The target is the protein with UniProt accession Q9LMT1, or possibly one domain of it.

Target sequence: MLEKESDLTAMEKPNNKHAADSFSSEDLVSPVKKAKKSEEVSGGGEAVAAVGNREAEEDKPSFVSEEKKEFLVEADVAEDKGARHTMEDVWVVLPDASLDFPGTLRCAHFAIYDGHGGRLAAEFAKKHLHLNVLSAGLPRELLDVKVAKKAILEGFRKTDELLLQKSVSGGWQDGATAVCVWILDQKVFVANIGDAKAVLARSSTTNELGNHTEAGNPLKAIVLTREHKAIYPQERSRIQKSGGVISSNGRLQGRLEVSRAFGDRHFKKFGVSATPDIHAFELTERENFMILGCDGLWEVFGPSDAVGFVQKLLKEGLHVSTVSRRLVKEAVKERRCKDNCTAIVIVFKRV

Starting nanobody (VHH), numbered sequentially along the chain: QVQLVESGGGLVQAGGSLRLSCAASGSTFSSYAMSWYRQAPGKQRELVAAIYSKGSTRYGDFVKGRFTISRGNAKNTVYLQMNSLSVEDTAVYYCAAEVEVEDSETGFYYTEYYWGQGTQVTVSS

The predicted pose of the binder on its target:
């Protein structure tokens, strides 16, 4: 039993969907001013951070209020073509991502789509993925991690299905990698295909006084995503079983380095997949911020390096919009990143 | 888990050259981001050079083209060629590695940052 087609999509879209606009590059995604609360990551498992078990029904521990964490989520994006004459990165910053699917759960969404062979696949994903995830039943009232992951998985499948249909009719050969975040209430979901990366900055210990220590206690950089390249064992196995050939330069059919992407129509028969890795974690006081970046950012920043750079700027009191711009400027101007460079910084602030 | 051993430091006259080496343990060296830092007495540790897994390089502003970082992935070694040295380059030079380590239970990757013990570079006038 794969996924069920929710033929009775009770989550109909009452309006707002421009019927003729299936892949328009409209500015649904506007510059983000601020976002809501977010989730946590524990250093070895998504399920270990906050305790969700309420064994004492009447007598909650009076000195500890588990799971009730009030966070503001502030995010912004910056981008630069680098040395390229085209920009194939596309981004989404939606601090309120409810769209036509209202509910009591906070819903925020952030994404970077790193296009290759053109930006058409990346633009299609920007237009359709989040809508398809919502339509597939992303929880809006009662948080259920399994339901959320299933909706995200189905959203990726549906988005790629539609993109491939459009690619046939339009003659598109474009592809795009993705790194995506959904924040539902206090839980963060990270999904990726390809080599874009999400990094979380997390305190090494829980600070009961609610403060992080000085710069002498650097935040840990936790990489939330696994790269999908044709040479990696699980990916290689799938590709080879599909008849794909991985050349000595590590590329599928001598051409495609990533093993997962939206689009790339001619490589799908060789095992290129749009199936994401999906991870979830709960927000606690330890999670300070996240950095989403295309591979251009990470070519000139190691994860700990980027976390340190951002942490320093935040400690100086700079707003997240300035921090994101400074990060990309550093990558392009000082570190001479030659590729397209896009970064989203997502800051979790305790209220 | 990752051990870094620097070598090649020593005393050199101003205008001279030194080549630092850093041998790293680990079977995934080609995926490490490698760097050199330095720390003079009473100063904060500062970046000298970095080289990323795909070969991109970065230098501190004070380097001004005098130093070159390179890596020998077959030998698990990173190098720093230092030319046109001046007294201001006197410091302890540290090799560092940023390593992504997969947590087998969650699939998340920890970043581990490892430092060598340092090697003294002294530039005499």
């Amino acid at each position: 039993m794969l996924e069920k087609e929710s033929d009775l999509t009770a989550m109909e879209k009452p309006n707002n969907k421009h019927a003729a606009d299936s892949f328009s590059s409209e500015d649904l995604v506007s510059p983000v001013k601020k976002a809501k609360k977010s989730e946590e990551v524990s250093g070895g498992g998504e399920a270990v951070a906050a305790v969700g078990n309420r064994e004492a029904e009447e007598d909650k521990p009076s000195f500890v209020s588990e799971e009730k964490k009030e966070f503001l989520v502030e995010a912004d994006v910056a981008e630069d073509k680098g040395a390229r004459h085209t920009m194939e990165d596309v981004w989404v910053v939606l601090p309120d991502a409810s769209l036509d699917f209202p509910g009591t759960l906070r819903c925020a969404h952030f994404a970077i789509y790193d296009g290759h062979g053109g930006r058409l696949a990346a633009e299609f994903a920007k237009k359709h993925l989040h809508l398809n995830v919502l339509s597939a039943g992303l929880p809006r009232e009662l948080l259920d991690v399994k339901v959320a992951k299933k909706a995200i998985l189905e959203g990726f499948r549906k988005t790629d299905e539609l993109l491939l249909q459009k690619s046939v009719s339009g003659g598109w050969q474009d592809g795009a990698t993705a790194v995506c975040v959904w924040i539902l209430d206090q839980k963060v979901f990270v999904a990726n295909i390809g080599d874009a990366k999400a990094v979380l900055a997390r305190s090494s210990t829980t600070n009961e006084l609610g403060n992080h220590t000085e710069a002498g206690n650097p935040l840990k950089a936790i990489v939330l995503t696994r790269e999908h390249k044709a040479i990696y064992p699980q990916e290689r196995s799938r590709i080879q079983k599909s008849g794909g050939v991985i050349s000595s330069n590590g590329r599928l059919q001598g051409r495609l380095e990533v093993s997962r992407a939206f689009g790339d129509r001619h490589f799908k028969k060789f095992g290129v997949s749009a199936t994401p890795d999906i991870h979830a974690f709960e927000l606690t006081e330890r999670e300070n911020f996240m950095i989403l970046g295309c591979d251009g950012l990470w070519e000139v920043f190691g994860p700990s390096d980027a976390v340190g750079f951002v942490q320093k700027l935040l400690k100086e009191g700079l707003h997240v919009s300035t921090v994101s711009r400074r990060l990309v400027k550093e990558a392009v101007k000082e570190r001479r990143c030659k590729d397209n460079c896009t970064a989203i910084v997502i800051v979790f602030k305790r209220v | 888990q990752v051990q870094l051993v620097e070598s090649g430091g020593g005393l050199v006259q101003a205008g001279g050259s030194l080549r630092l080496s850093c041998a790293a343990s680990g079977s995934t060296f080609s995926s490490y981001a490698m760097s050199w830092y330095r720390q003079a007495p009473g100063k904060q540790r500062e970046l000298v050079a970095a080289i990323y897994s795909k070969g991109s390089t970065r230098y501190g502003d004070f380097v001004k083209g005098r130093f070159t970082i390179s890596r020998g992935n077959a030998k698990n070694t990173v190098y720093l060629q230092m030319n046109s040295l001046s007294v201001e380059d006197t410091a302890v030079y540290y090799c560092a590695a940023e390593v992504e380590v997969e947590d087998s239970e969650t699939g998340f990757y920890y970043t581990e940052y490892y430092w060598g013990q340092g090697t003294q570079v002294t530039v005499s006038s």

Every effect reported here rests on a computed assessment of a predicted complex, so neither structures nor outcomes are measured.

Candidate 1 is R58W/T111L, in CDR2 and CDR3. The starting binder has no reliable placement on the target, so its Arg58 and Thr111 have no assignable partners. The binder with R58W/T111L is predicted to match the parent sequence, faring just as poorly. The more hydrophobic side chains define no binding site, and neither is kept.

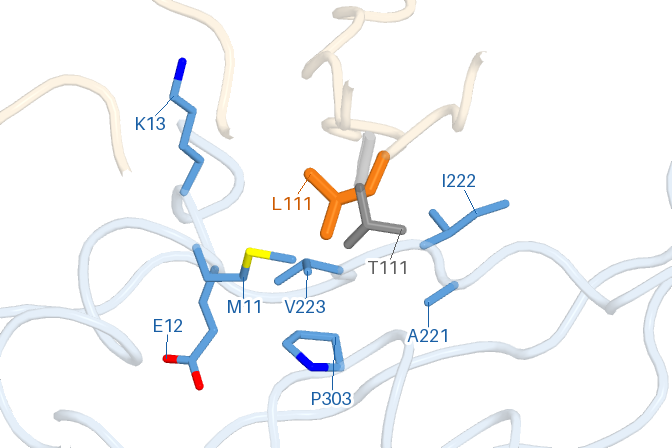
T111L is shown with the old side chain in gray, the new one in orange and target residues, including Ala221, Ile222, Val223 and Pro303, in blue. The close-ups each come from a single predicted structure, whose polar contacts are dashed; only those that persist from model to model count as bonds in the text.

Candidate 2, F108A/T111Y, removes one aromatic ring from CDR3 and adds another, again with no known contacts beforehand. The model expects binding to hold at the same poor level. The placement remains uncertain, and the starting sequence stays the parent.

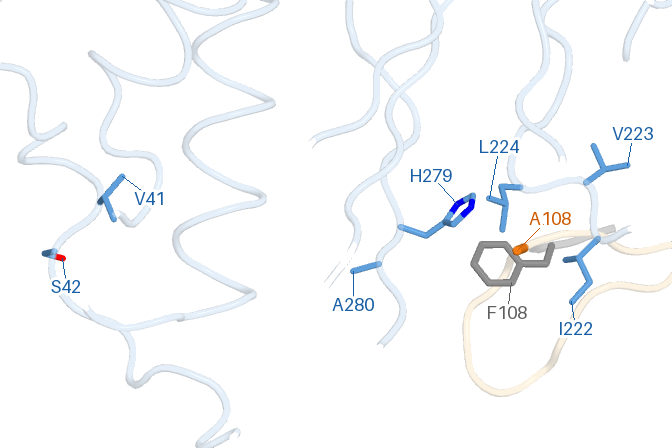
F108A is shown with target residues including Ile222, Leu224 and His279.

Candidate 3, S27F/S35G, replaces two CDR1 serines in the still unplaced binder. Carrying both, the binder forms a predicted interaction stronger than that of the parent sequence. It now adopts a defined pose, although neither its Phe27 nor its Gly35 touches the target consistently. The effect may be indirect, perhaps through loop conformation. Both substitutions carry forward.

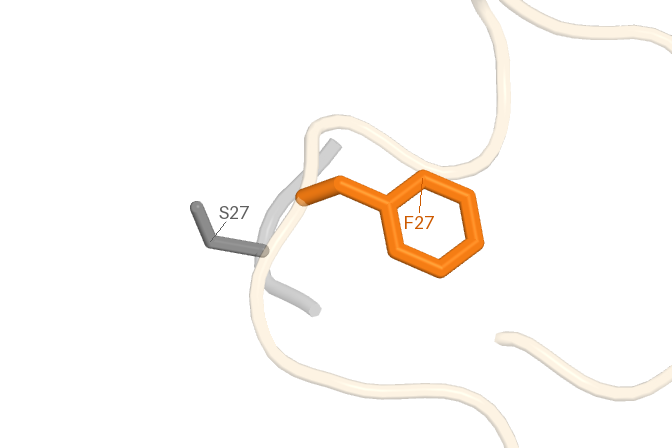
S27F is shown with no target residue near enough to draw.

Candidate 4 is Y52Q/E98W. Binder Tyr52, in CDR2, lies against target Glu299, Val300 and Phe301 and hydrogen-bonds to the Val300 backbone. Binder Glu98, in CDR3, hydrogen-bonds to the backbone and side chain of target Ser304. Introducing Y52Q/E98W decreases predicted affinity. The defined pose disappears, plausibly because glutamine lacks the ring's broad surface, because tryptophan cannot accept hydrogen bonds as a carboxylate does, or both. The parent sequence stands.

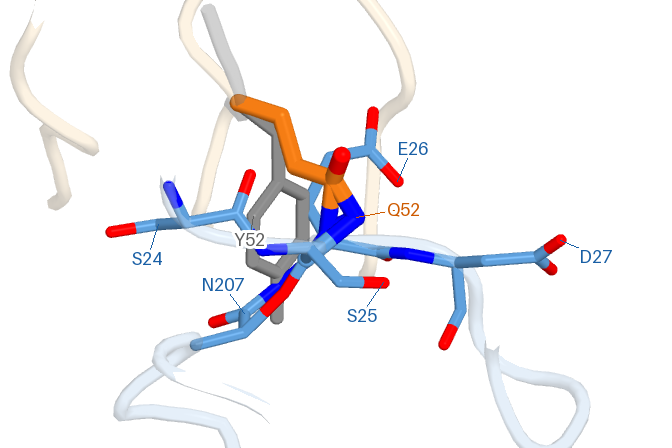
Y52Q is shown with the old binder laid onto the new pose, near target Ser24 to Asp27 and Asn207.

Candidate 5 is F27S/V101T/Y109W. Binder Phe27 and Val101 have no lasting contacts, while Tyr109 in CDR3 pairs backbones with target Val223, rests against Val223 and Arg226, and hydrogen-bonds to Arg226. For this variant, computed affinity relative to the parent sequence rises sharply. In a different pose, binder Trp109 keeps the backbone pairing and packing but not the Arg226 hydrogen bond. These contacts do not explain so large a gain, and no substitution can be singled out. This becomes the parent sequence.

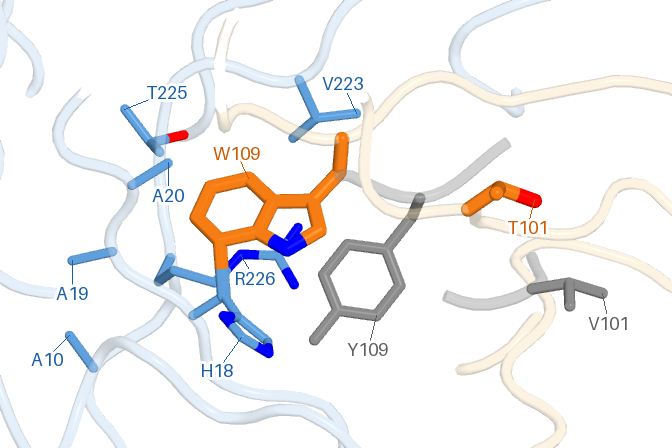
Y109W and V101T are shown with target residues including Val223, Thr225 and Arg226.

Candidate 6 is T28V/Y52E. Binder Thr28, in CDR1, has no regular partner, while Tyr52 touches target Val300 and Phe301 and bonds to the Val300 backbone. The variant loses a great deal of predicted affinity and is dropped. It can no longer be placed reliably. Both candidates that replace binder Tyr52 lose their pose, which suggests that this patch wants an aromatic ring, though neither changes it alone.

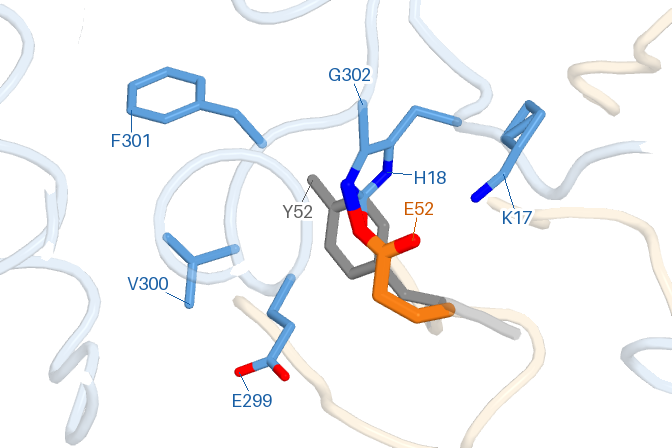
Y52E is shown with the old binder laid onto the new pose, near target residues including Glu299, Val300 and Phe301.

Candidate 7 is E98S/T106S/T111H, all in CDR3. Binder Glu98 contacts target Gly302 and hydrogen-bonds to Ser304, and binder Thr106 grazes target Arg202 and Ile222. Binder Thr111 pairs backbones with target Ala221, sits against Pro303 and hydrogen-bonds to Ser304. The binder with these substitutions is predicted to underperform the parent sequence by a wide margin. No dependable pose remains. Serine may be too short, or histidine too bulky, to preserve the hydrogen bonds around target Ser304. Nothing carries forward.

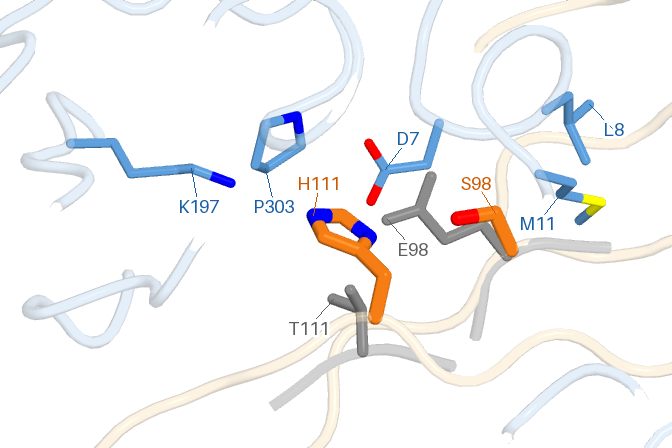
T111H and E98S are shown with the old binder laid onto the new pose, near target residues including Lys197 and Pro303.

Candidate 8 is T28I/T106I/W109Y. Binder Thr28 has no persistent contact, Thr106 brushes target Arg202 and Ile222, and binder Trp109 lies on target Val223 and Arg226. The model expects binding to fall, so the parent sequence stays. As the pose shifts, binder Ile106 meets target Ile222 and binder Glu98 gains target Pro303. Binder Tyr109 keeps the backbone pairing and the contact with target Arg226 but loses the packing against Val223. The added contacts apparently fail to offset what is lost.

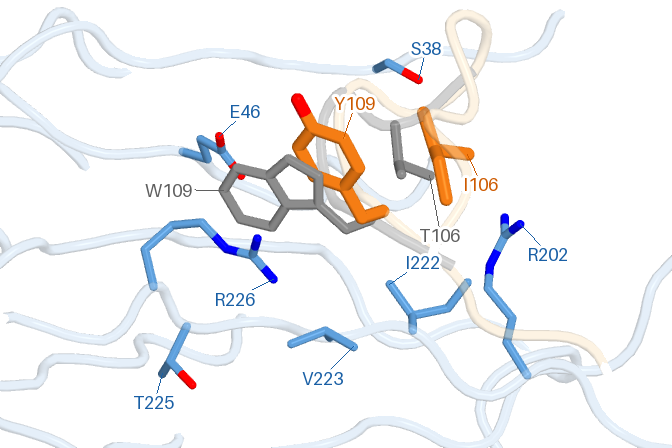
W109Y and T106I are shown with target residues including Arg202, Ile222, Val223 and Arg226.

Candidate 9, T28I/S104E/W109Y, repeats two of those substitutions, leaves binder Thr106 alone and changes Ser104, a CDR3 residue without a stable partner. The modelled interaction is stronger than that of the parent sequence, and all three substitutions are kept. In a new pose, binder Tyr109 retains only its backbone pairing with target Val223, while binder Ile28 and Glu104 make no lasting contact. The contrast with candidate 8 implies that S104E helps, T106I hurts, or both. Extra negative charge may suit a loop that faces target arginines.

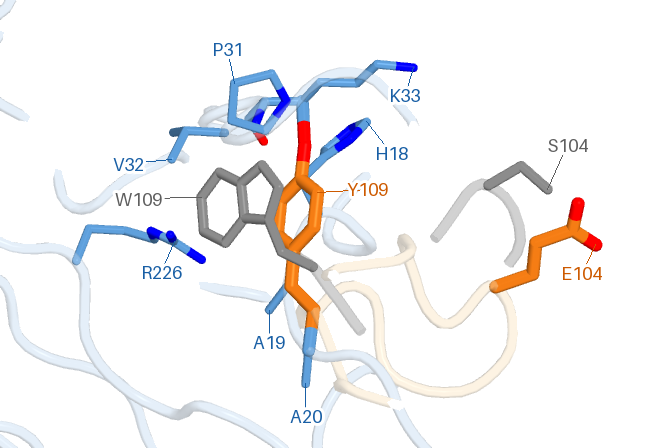
W109Y and S104E are shown with target residues including His18, Lys33 and Arg226.

Candidate 10, I28T/T101V/E104D, changes three binder residues that lack consistent target contacts. Introducing it probably decreases predicted affinity, and it is set aside. The pose differs, but the new residues find no steady partners either, so contacts do not explain the result. Since aspartate preserves the charge at binder position 104, that charge alone seems insufficient to maintain the parent's performance.

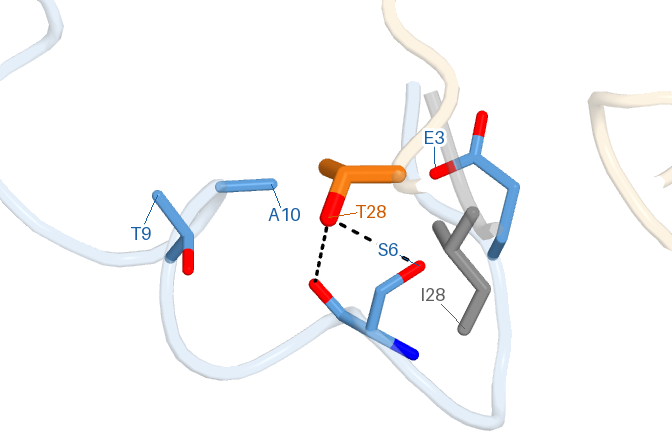
I28T is shown with target Glu3, Ser6, Thr9 and Ala10.

Candidate 11 is F29E/F62S. Binder Phe29, in CDR1, only skims target Leu28, and binder Phe62, in the framework, has no regular contact. Predicted affinity relative to the parent sequence rises slightly. The pose changes, yet neither polar replacement engages the target consistently, leaving the small gain unexplained. Both substitutions join the parent sequence.

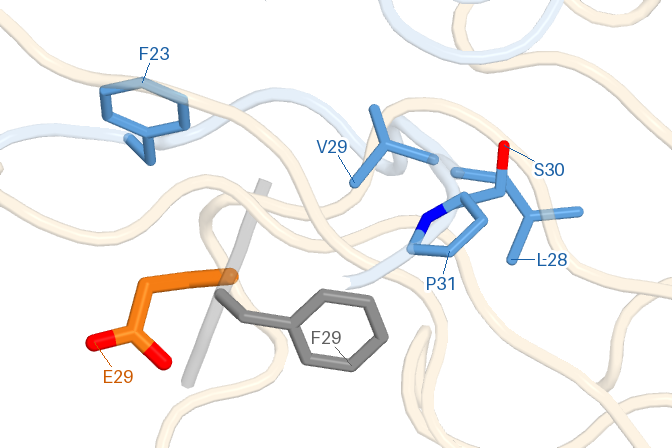
F29E is shown with target residues including Phe23, Leu28 and Pro31.

Candidate 12, A97M, enlarges a residue at the base of CDR3 that has no steady partner. The variant roughly keeps its predicted affinity. In a shifted pose, binder Met97 rests on target Leu28, and binder Glu29 hydrogen-bonds to target His18 and the backbones of target Val29 and Ser30. However, binder Glu100 loses its salt bridge to target Arg226. The changes may cancel, or contacts near the target's N-terminus may be worth little. The parent sequence keeps Ala97.

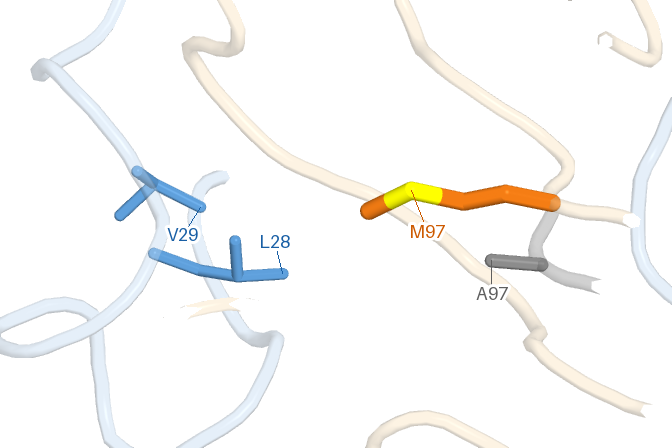
A97M is shown with target Leu28 and Val29.

Candidate 13 is E29F/S62F/Y109W. Binder Glu29 and Ser62 have no lasting contacts, while Tyr109 pairs backbones with target Val223 and leans on Arg226. This binder is predicted to roughly match the parent sequence and is not adopted. The pose shifts and binder Trp109 adds packing against target Val223, while the restored phenylalanines find no stable partner. Either ring appears acceptable at binder position 109, perhaps because both preserve the backbone pairing.

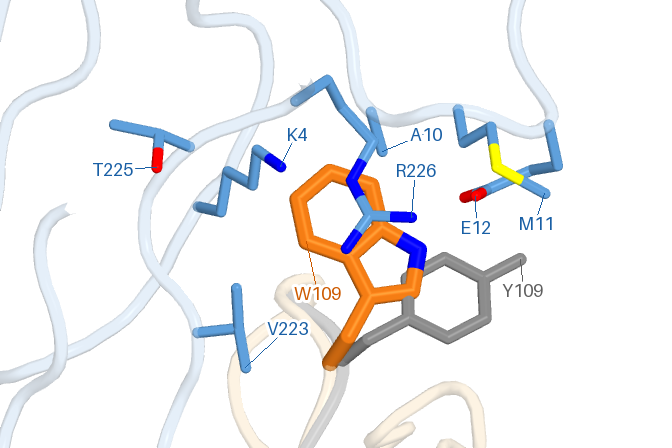
Y109W is shown with target residues including Val223, Thr225 and Arg226.

Candidate 14, E29F/S62F/T106R, combines the same two reversions with a change at binder Thr106, which lightly touches target Arg202 and Ile222. The model expects binding to fall steeply. In a shifted pose, binder Arg106 and Phe108 contact target Ser6, but Arg106 also lies close to the positive charge of target Arg202. Salt bridges vanish between binder Asp103 and target Lys220, and between binder Glu105 and target Arg202 and Arg286. Since candidate 13 tolerates the reversions, repulsion from the new arginine is the likely cause. The parent sequence is unchanged.

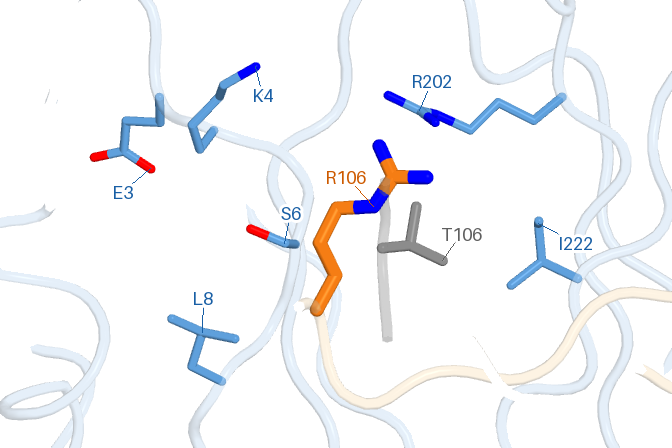
T106R is shown with target residues including Ser6, Arg202 and Ile222.

Candidate 15, E29F/S53R/S62F, pairs those reversions with a change at binder Ser53, a CDR2 residue that also lacks a regular contact. The predicted interaction is weaker than that of the parent sequence, which is retained. Binder Arg53 forms a salt bridge with target Glu227 but approaches the like-charged Lys197. The pose shifts, bringing binder Phe29, Tyr32 and Tyr37 against target Asp27, Lys197 and Glu5, respectively, while binder Thr111 loses part of its hydrogen bonding to target Ser304. That loss and the repulsion plausibly outweigh the new contacts.

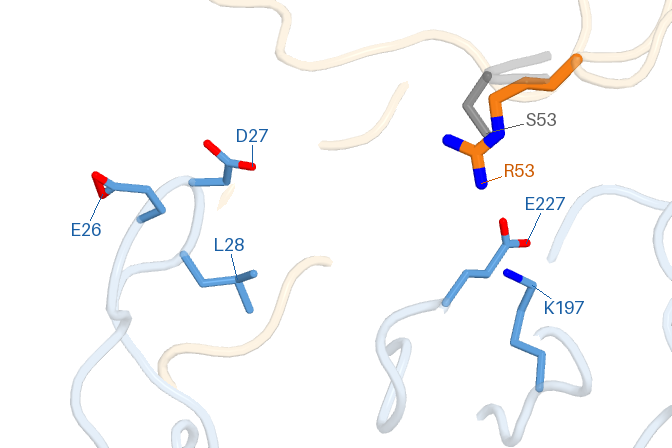
S53R is shown with target residues including Asp27, Lys197 and Glu227.

Candidate 16, S31I, replaces a CDR1 serine that has no persistent contact. Introducing it leaves computed affinity about unchanged. Binder Ile31 finds no steady partner, but the pose shifts so that binder Tyr32 touches target Lys197 and bonds to the Trp298 backbone. Binder Glu29 replaces Glu100 in the salt bridge to target Arg226, apparently an even trade. The substitution is not kept.

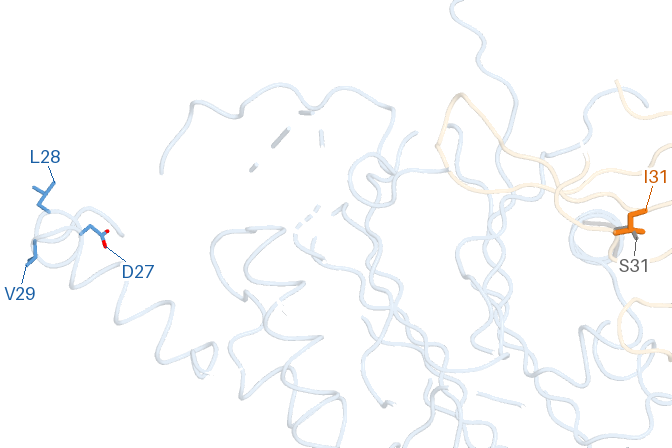
S31I is shown with target Asp27, Leu28 and Val29.

The best design overall is candidate 11, which differs from the start by T28I/F29E/S35G/F62S/V101T/S104E. It has a confidently modelled interface and is predicted to bind far better than the starting nanobody.

Final sequence: QVQLVESGGGLVQAGGSLRLSCAASGSIESSYAMGWYRQAPGKQRELVAAIYSKGSTRYGDSVKGRFTISRGNAKNTVYLQMNSLSVEDTAVYYCAAEVETEDEETGFYYTEYYWGQGTQVTVSS

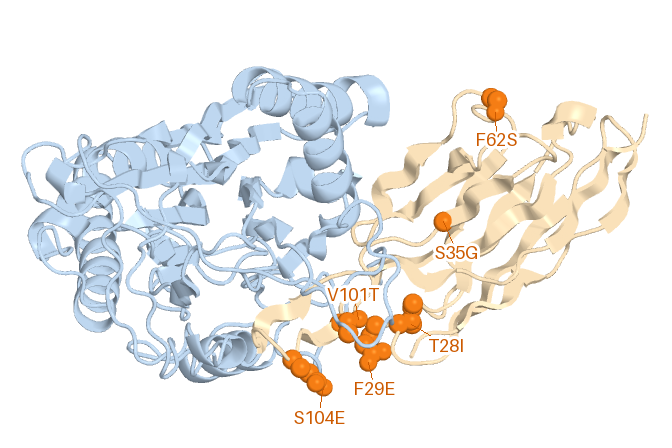
The final complex is shown with the target in pale blue, the binder in pale orange and the side chains that differ from the start as orange spheres.

None of the retained substitutions is among the final interface contacts, so they probably act indirectly. The predictions favor a CDR3 that runs along a target strand, with binder Tyr109 and Thr111 pairing backbones with target Val223 and Ala221. Aromatic side chains cover this surface: binder Phe108 on target Ile222, Leu224 and His279, binder Tyr110 on target Lys220 and Ile222, and tyrosine or tryptophan at binder position 109 on target Arg226. Acidic side chains meet the surrounding positive charges: binder Glu100 with target Arg226, binder Asp103 with target Lys220, and binder Glu105 with target Arg202 and Arg286.

On the neighboring helical surface, the predictions favor binder Glu98 and the small, polar Thr111 hydrogen-bonding to target Ser304. They also favor tyrosines at binder positions 52, 32 and 113, against target Glu299 to Phe301, Pro303 and Ser304, respectively. Binder Lys54 and Arg58 add salt bridges to target Asp295 and Glu330, though each also sits near a like charge.

The predictions disfavor arginine at binder position 106 or 53, as well as combinations that remove the Tyr52 ring or disturb the hydrogen bonds of Glu98 and Thr111. They favor preserving this core over adding contacts near the target's N-terminus, which bring no expected net gain in these candidates.